The target is a multicopper oxidase domain-containing protein from Sphingomonadales.

Target sequence: MRLSLFLLTPLLLAAAPPDWGTAHELEVRLSSFAFTPERIELKSGDAYRLHLVNTAGGGHNFDAPEFFAKAQVAATDRPRIAKGTIELKGGETADIRFVAPAPGTYKLHCSHLLHASFGMTGEIVVH

Starting minibinder sequence: QLSLEEAEKILKELMKDTSEEEMKVMARKFLKEERKKTGKEKFTEKELEKAFKEFLKEHPDDIEGHGLSDKDFDKLIKAFAKLVADLQ

The two are predicted to dock like this:
Amino acid sequence: MRLSLFLLTPLLLAAAPPDWGTAHELEVRLSSFAFTPERIELKSGDAYRLHLVNTAGGGHNFDAPEFFAKAQVAATDRPRIAKGTIELKGGETADIRFVAPAPGTYKLHCSHLLHASFGMTGEIVVH
Amino acid sequence: QLSLEEAEKILKELMKDTSEEEMKVMARKFLKEERKKTGKEKFTEKELEKAFKEFLKEHPDDIEGHGLSDKDFDKLIKAFAKLVADLQ
């Protein structure tokens, strides 16, 4: 009688997907030349629905490449972000669902020529 | 020497993502800060060109990321200074 050794393969427990239905609502208004609020305060590991509203007549963007590189963005929302940037035409809105990344301060600005120089900057502070 | 019309055309070409109304907002903000900084109410175009060039040196990341040629940079400075001068 040969004893067969059962190799116990460790079951990789997949983390439950975020519950987007109960995510915290977060609104950021883009204007000429500001983010409102300019300081966005988040809790690491919490889920958010980011609602962006461009109230200006001109185009603006939400440029935060380090934040979006480290956040867990919902797969269906990821295509809205190009190289860490969300472009909004005048009057356009966008919605991005994410889990907030590790604690830190992440830069935010509008990357359109001169917009940051005229005050279109902010920060995303994760606690 | 640029006319206002020529300056507005240059700004529209170089700053495609900024509306004409937004360019006036920028120009008014710049003029307000320059008045506050210097205590002067009125500036020549040459004074505004110099002041704006110094302002842009304080914001190198905003400029370098857009790949402006030296010629386009000079056009931007002159066109923006003309717009500011017209609004004072």
């Amino acid at each position: 009688m040969r004893l067969s050794l059962f190799l116990l393969t460790p079951l990789l427990l997949a983390a439950a997907p975020p519950d987007w239905g109960t995510a915290h609502e977060l609104e950021v208004r883009l204007s000429s030349f500001a983010f409102t609020p300019e300081r966005i305060e988040l809790k690491s590991g919490d889920a958010y629905r980011l609602h962006l509203v461009n109230t200006a007549g001109g185009g603006h963007n939400f440029d935060a490449p380090e934040f979006f590189a480290k956040a867990q963005v919902a797969a269906t929302d990821r295509p809205r972000i190009a190289k860490g940037t969300i472009e909004l035409k005048g009057g356009e809105t966008a919605d991005i669902r994410f889990v907030a990344p590790a604690p830190g301060t992440y830069k935010l600005h509008c990357s359109h020529l001169l917009h940051a120089s005229f005050g279109m900057t902010g920060e995303i502070v994760v606690h | 020497q640029l006319s206002l019309e020529e300056a507005e055309k240059i700004l529209k070409e170089l700053m495609k993502d900024t509306s004409e109304e937004e360019m006036k907002v920028m120009a008014r903000k710049f003029l307000k800060e320059e008045r506050k900084k210097t205590g002067k109410e009125k500036f020549t175009e040459k004074e505004l060109e110099k002041a704006f060039k110094e302002f842009l040196k304080e914001h190198p990341d905003d400029i370098e990321g857009h790949g402006l040629s030296d010629k386009d940079f000079d056009k931007l400075i002159k066109a923006f200074a003309k717009l500011v001068a017209d609004l004072q």

All structures and binding outcomes described here come from computation, not from measurement.

## Design 1

F52M+F55R+D62N is predicted to weaken binding relative to the starting design. Binder M52 still lies against target L114 and F118, but R55 only grazes target S117 and F118, where the phenylalanine rested. Binder N62 keeps a hydrogen bond to target S117 while rearranging its backbone partners. Trading an aromatic ring for a charge beside a nonpolar surface is a plausible cost, though the mutations are not tested separately.

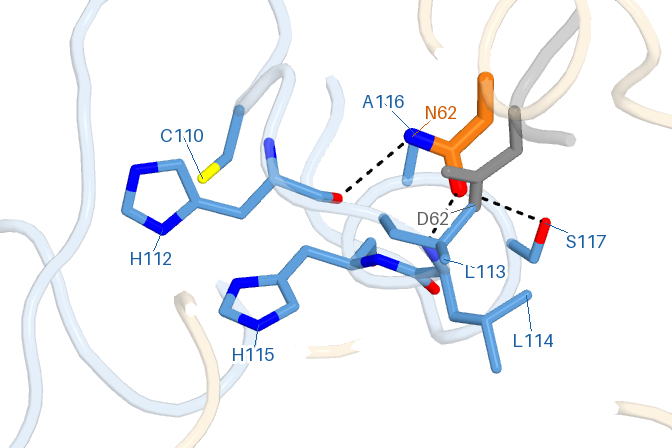
D62N near target H112, L114 and S117, with the old side chain gray, the new one orange and target residues blue. Each close-up shows one of several predicted models, with close polar atoms joined by dashes; only those that persist from model to model count as bonds in the text.

## Design 2

With M15Y+E22N, the binder is predicted to bind more weakly than the start, which remains the running best. Binder Y15 reaches target L113 but gives up methionine's contact with target L114. The shorter, neutral N22 bonds to the backbone of target G59 in place of glutamate's hydrogen bonds to target S32 and H60. Either loss could matter.

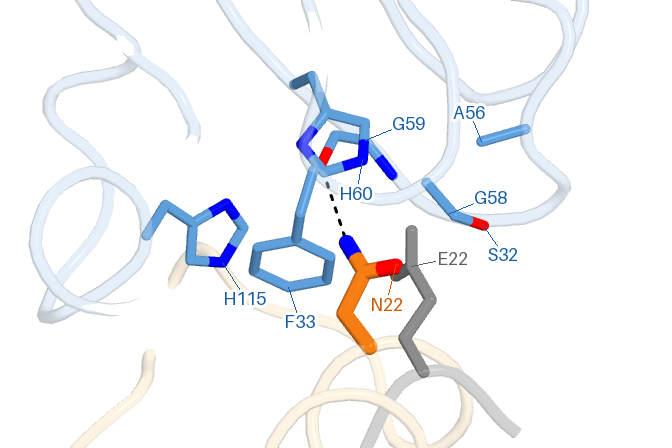
E22N among target S32, F33, G59 and H60.

## Design 3

F52M+L68M leaves predicted binding about the same and is not carried forward. Binder M52 keeps target F118 but loses target L114, and M68 has only a marginal hold on target L113, which leucine covered. Both replacements are nonpolar and flexible, which may be why the thinner packing is tolerated.

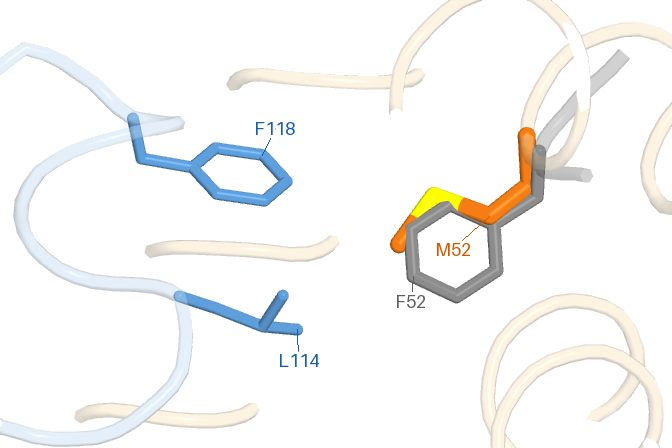
F52M beside target L114 and F118.

## Design 4

L14R+F55Y+D62E is expected to hurt. Binder position 14 stays at the fringe of target L113. Binder Y55 retains the ring's packing and adds a hydrogen bond to the backbone of target S117, while E62 keeps aspartate's backbone bonds but loses the bond to that serine's side chain. The longer acid may fit less well, although these small changes offer no clear explanation.

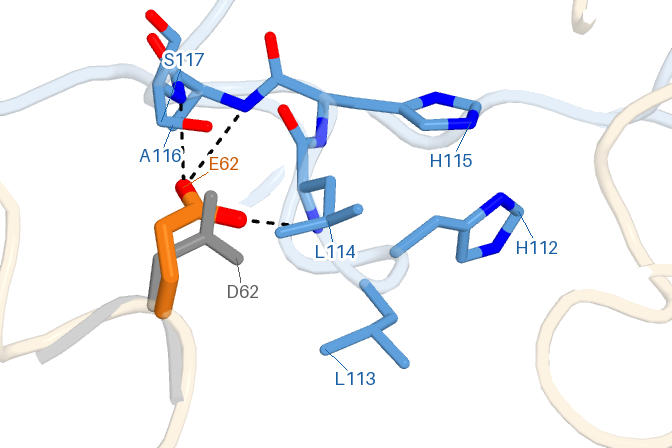
D62E next to target L114 and S117.

## Design 5

The pair T18E+L68D is predicted to weaken binding. Binder E18 preserves threonine's hydrogen bond to target H115 and also leans against it. Binder D68, however, lets go of target L113, whose hydrocarbon side chain offers a carboxylate no partner. Binder D17 also loses its hold on target G59 and H112, so the cost may extend beyond the mutated sites.

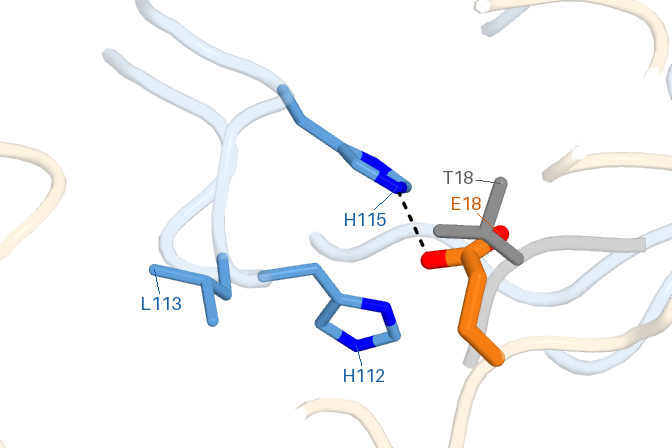
T18E with target H112, L113 and H115.

## Design 6

A binder carrying M15Y+D17Y+H59T is predicted to bind more weakly. Both loop tyrosines keep their predecessors' partners: target L113 and L114 for Y15, and target G59 and H112 for Y17. In helix 3, binder T59 even adds a hydrogen bond to target S117. The contacts do not account for the decline.

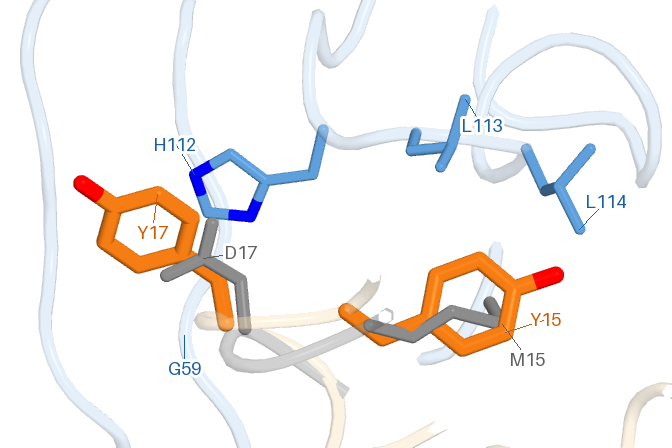
D17Y and M15Y alongside target G59, H112, L113 and L114.

## Design 7

M15R+D17N+I63V is expected to hurt. Binder R15 abandons target L113 and L114, and V63 loses isoleucine's faint contact with the same pair. Binder N17 stays on target H112 but exchanges the backbone bond with target G59 for one to target H115. A charged side chain is probably a poor substitute for methionine against leucines, though its share of the effect is unknown.

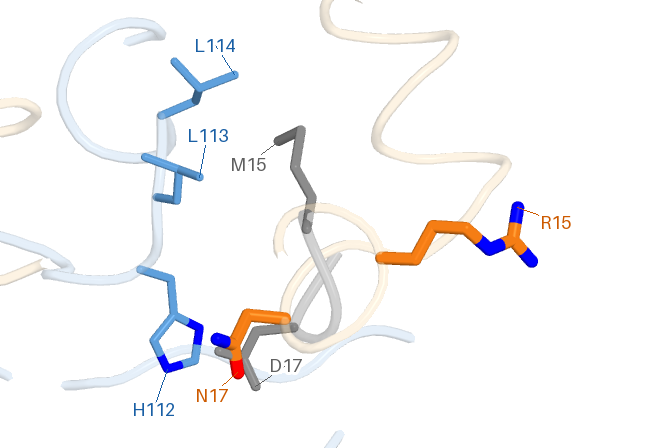
D17N and M15R near target H112, L113 and L114.

## Design 8

D17V+E64S is predicted to strengthen binding, and this design becomes the running best. Binder V17 keeps the main-chain hydrogen bond with target G59 and the contact with target H112, and now also nestles against that glycine. A compact, branched side chain may suit the exposed backbone there. Binder position 64 has no lasting target contact before or after, but an indirect contribution cannot be excluded.

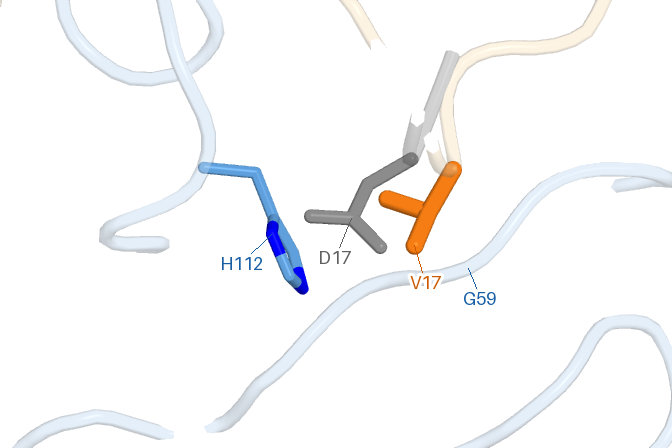
D17V beside target G59 and H112.

## Design 9

Adding E34L+K75M to the new running best is predicted to weaken binding. Neither site, in binder helices 2 and 4 respectively, engages the target in either form. Yet binder V17 loses target G59 and H112, and binder K16 takes up the histidine contact. The effect appears indirect, and the contacts do not show how it reaches the loop.

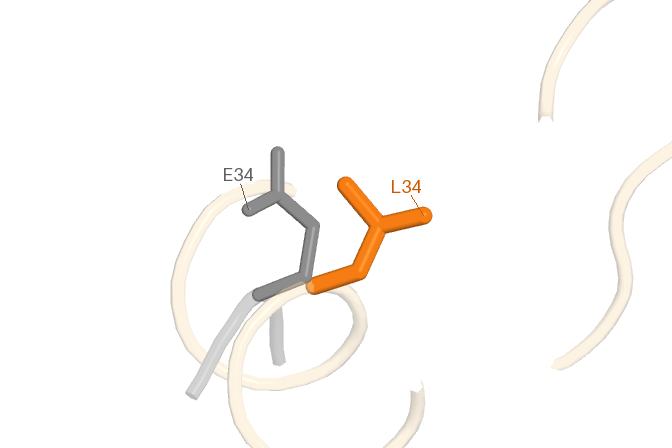
E34L, with no target residue close enough to be drawn.

## Design 10

E22K+K29A+L56K is expected to hurt severely. The variant cannot be placed on the target with confidence, so only the old contacts offer clues. In the running best, binder E22 hydrogen-bonds to target S32, H60 and the G58 backbone, and binder K29 engages target F118. Lysine at 22 cannot accept hydrogen bonds as glutamate does, alanine at 29 lacks the reach, and lysine at 56 would bring a charge near target L114.

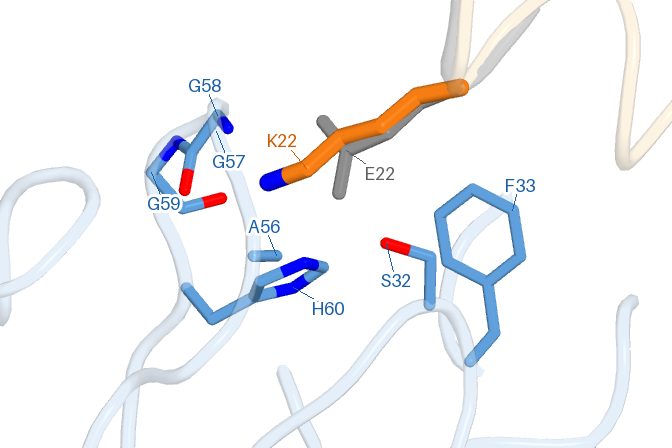
E22K laid onto the earlier design's pose, near target S32, G58 and H60.

## Design 11

With L14F+V25I+P60K, the binder is predicted to bind more tightly, and all three mutations join the running best. Binder I25 rests on target F33 as valine did, F14 only brushes target L113, and position 60 stays out of contact. Binder M26 actually loses target H115, and binder D62 loses target L114. Isoleucine may cover the aromatic ring better, or removing proline may steady helix 3, but the contacts do not settle the cause.

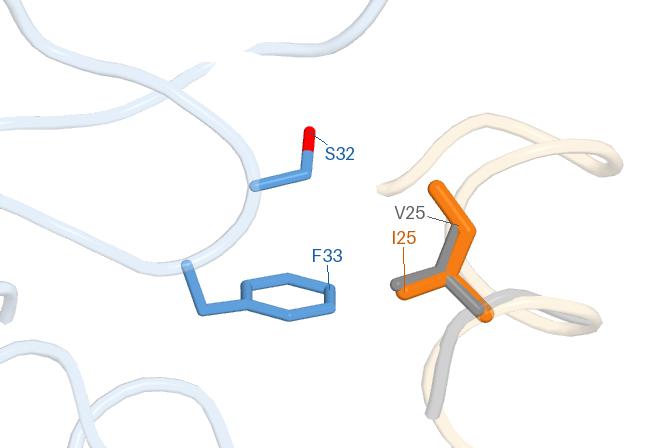
V25I next to target S32 and F33.

## Design 12

E22I+K29G+H66Y is predicted to weaken binding greatly. Binder I22 still touches target S32 and F33 but cannot form glutamate's hydrogen bonds, and G29 has no side chain to reach target F118. Binder Y66 keeps histidine's contacts and adds a bond to the backbone of target L113. The binder also shifts, and its V17 parts from target G59. Lost polar anchoring and a flexible glycine in helix 2 are both plausible causes.

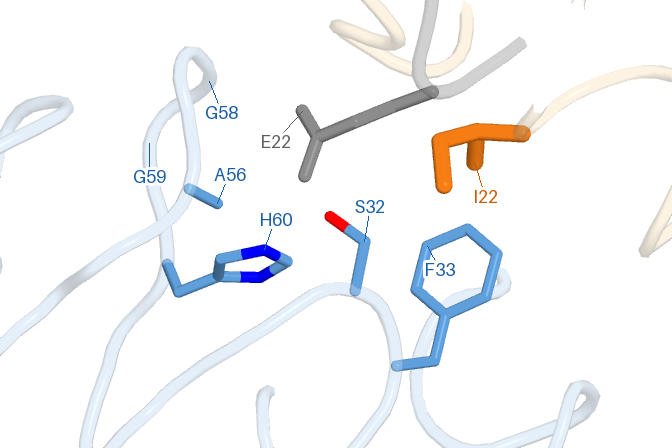
E22I among target S32, F33, G58 and H60.

## Design 13

For H59F+F80L, the prediction is much weaker binding. Binder F59 remains against target S117, while L80 in helix 4 meets target L114 instead of skimming target F118. The loop changes more: binder M15 leaves target L113 and L114, binder F14 moves onto them, and V17 loses its backbone bond to target G59. This suggests that the new nonpolar contacts do not make up for the original loop arrangement.

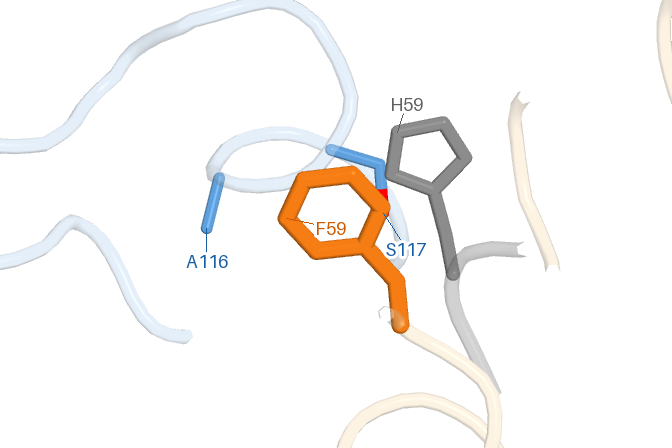
H59F beside target A116 and S117.

## Design 14

V17S+E22M+H66M is expected to hurt. Binder S17 keeps the backbone bond to target G59 but replaces valine's packing with a hydrogen bond to target H112. Binder M22 lies against target F33, G58 and H60 without glutamate's hydrogen bonds, and M66 retains target L113 while losing target S111 and H112. The methionines seem to supply bulk where directed polar contacts serve better.

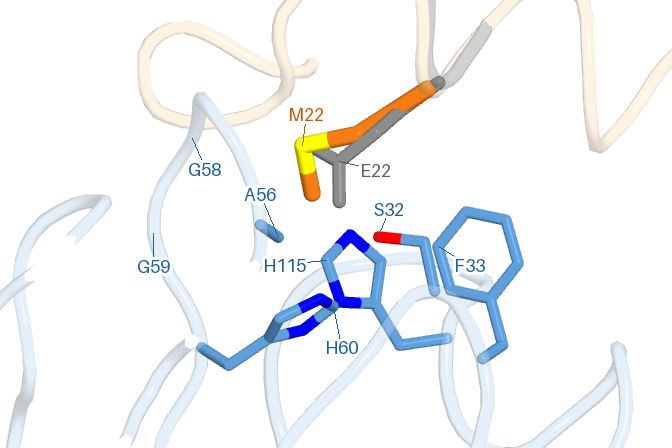
E22M near target S32, F33, G58 and H60.

## Design 15

The design with E22D+I25T+I63V is predicted to bind more weakly. Binder D22 still bonds to target S32 and the G58 backbone but no longer reaches target H60 or F33, hinting that length matters as well as charge. Binder T25 touches target S32 and F33, while the smaller V63 draws back from target L114. Binder V17 also loses its contacts, so the shorter acid is only one candidate.

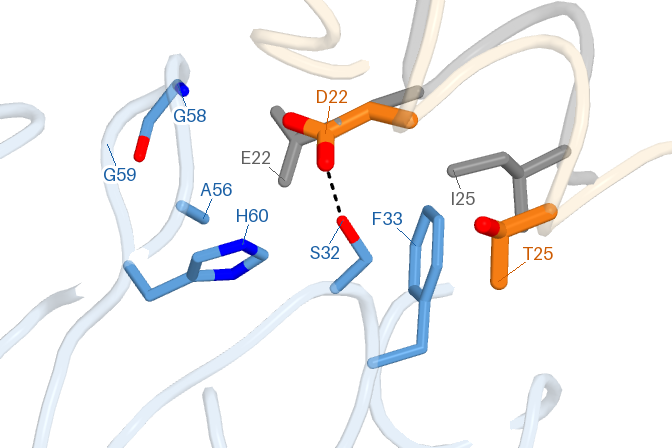
E22D and I25T with target S32, F33, G58 and H60.

## Design 16

F73I+K82R is expected to make little difference, and the running best stands. Both positions lie in binder helix 4 and make no persistent contact with the target before or after. Each mutation preserves the side chain's general character, nonpolar or positive, which is consistent with an undisturbed interface.

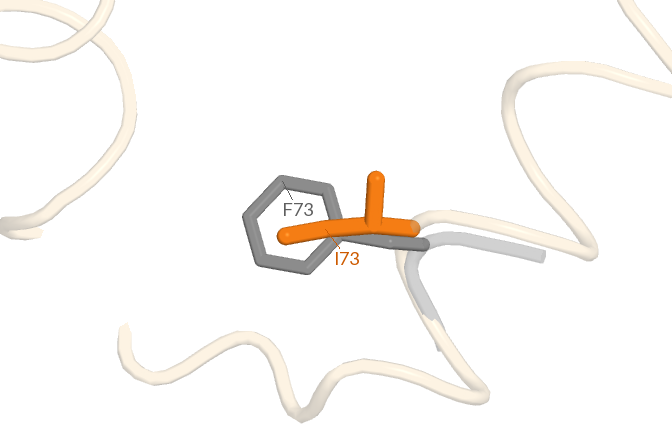
F73I, with no target residue near enough to appear.

## Design 17

V17N+M26Y is predicted to weaken binding sharply. Binder N17 keeps all of valine's contacts. In helix 2, binder Y26 holds target F33 and F118 but trades target L114 for H115, while binder K29 and F52 lose target F118 and L114 respectively. A rigid ring may disrupt a cluster that flexible methionine fits, although a cost from N17 remains possible.

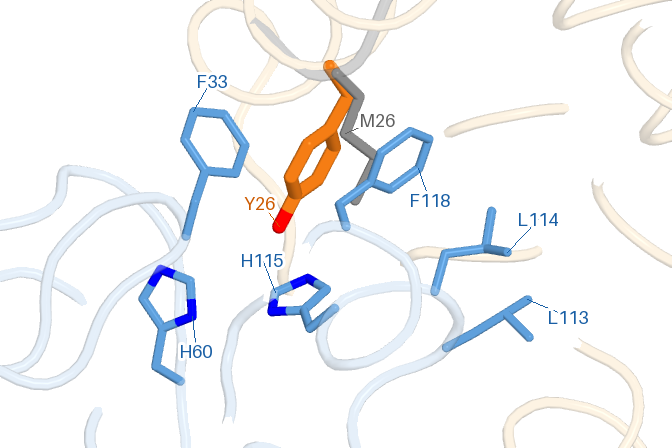
M26Y amid target F33, L114, H115 and F118.

## Design 18

With F14Y+I25H+F52Y, the binder is predicted to bind far more weakly. Binder Y14 remains peripheral, and H25 keeps target F33 while adding a bond to the backbone of target F118. Binder Y52 loosens from target L114, and V17 loses target G59 and H112. Each mutation makes a nonpolar side chain more polar, which may be costly beside this largely hydrophobic surface.

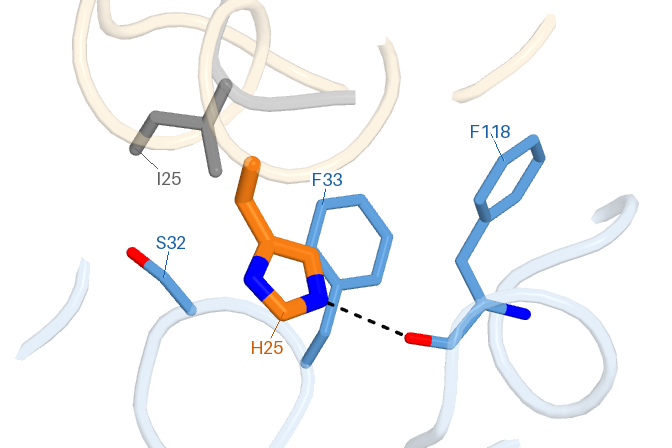
I25H beside target S32, F33 and F118.

## Design 19

M15R+E22L+L56R is expected to hurt badly, and no reliable arrangement of the complex emerges. Binder L22 cannot supply glutamate's hydrogen bonds to target S32, G58 and H60. The arginines replace binder M15, which covered target L113 and L114, and binder L56 at the edge of that patch. Polar and nonpolar recognition probably suffer together.

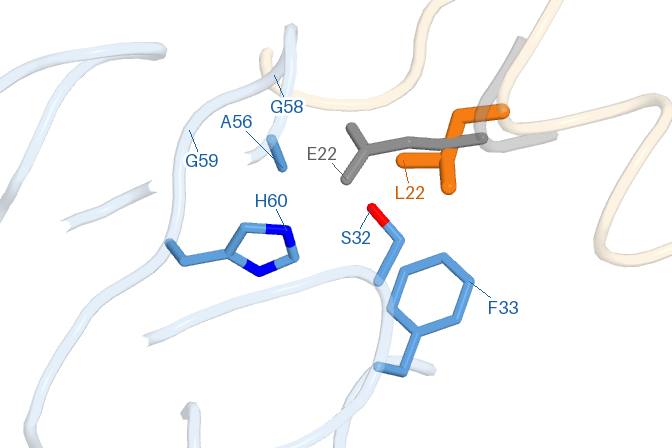
E22L laid onto the earlier design's pose, near target S32, F33 and H60.

## The overall best

Design 11 is the best overall. It carries L14F+D17V+V25I+P60K+E64S, has a confidently modelled interface and is predicted to bind more tightly than the start.

Final sequence: QLSLEEAEKILKEFMKVTSEEEMKIMARKFLKEERKKTGKEKFTEKELEKAFKEFLKEHKDDISGHGLSDKDFDKLIKAFAKLVADLQ

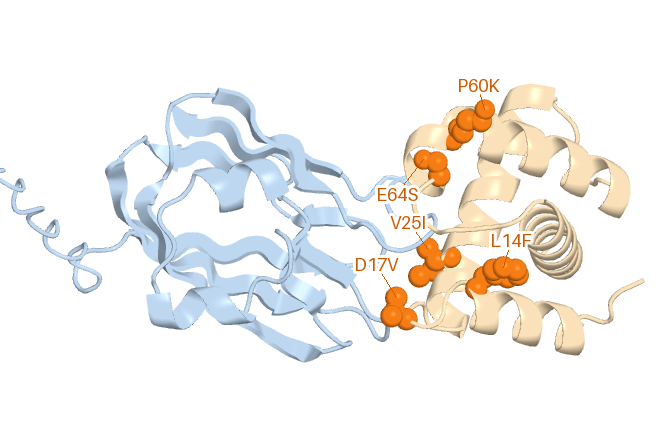
The whole final complex, with the target pale blue, the binder pale orange and side chains that differ from the start as orange spheres.

## What the target wants

The predictions favor nonpolar cover for target F33, L113, L114 and F118. Binder M15, F52, I63 and L68 meet the leucines, binder I25, F30 and F55 meet the phenylalanines, and M26 bridges the two groups. Methionine is tolerated at binder positions 52 and 68. Alongside, binder K29 rests on target F118 and binder H59 on target S117.

They also favor precisely placed polar contacts, especially glutamate at binder position 22, which reaches target S32, H60 and the G58 backbone. Every design that replaces it fares worse, though always with other mutations present. In the binder's loops, the favored arrangement has a compact V17 paired with the backbone of target G59, T18 bonded to target H115, and H66 bonded to the backbone of target S111.

The predictions disfavor designs that add charge beside the hydrophobic patch, at binder positions 15, 55, 56 or 68, or that put tyrosine at 15, 26 or 52, although these lessons also come from combined mutations. An extra hydrogen bond does not ensure a gain, whereas loss of the backbone bond between binder position 17 and target G59 repeatedly accompanies weaker predicted binding.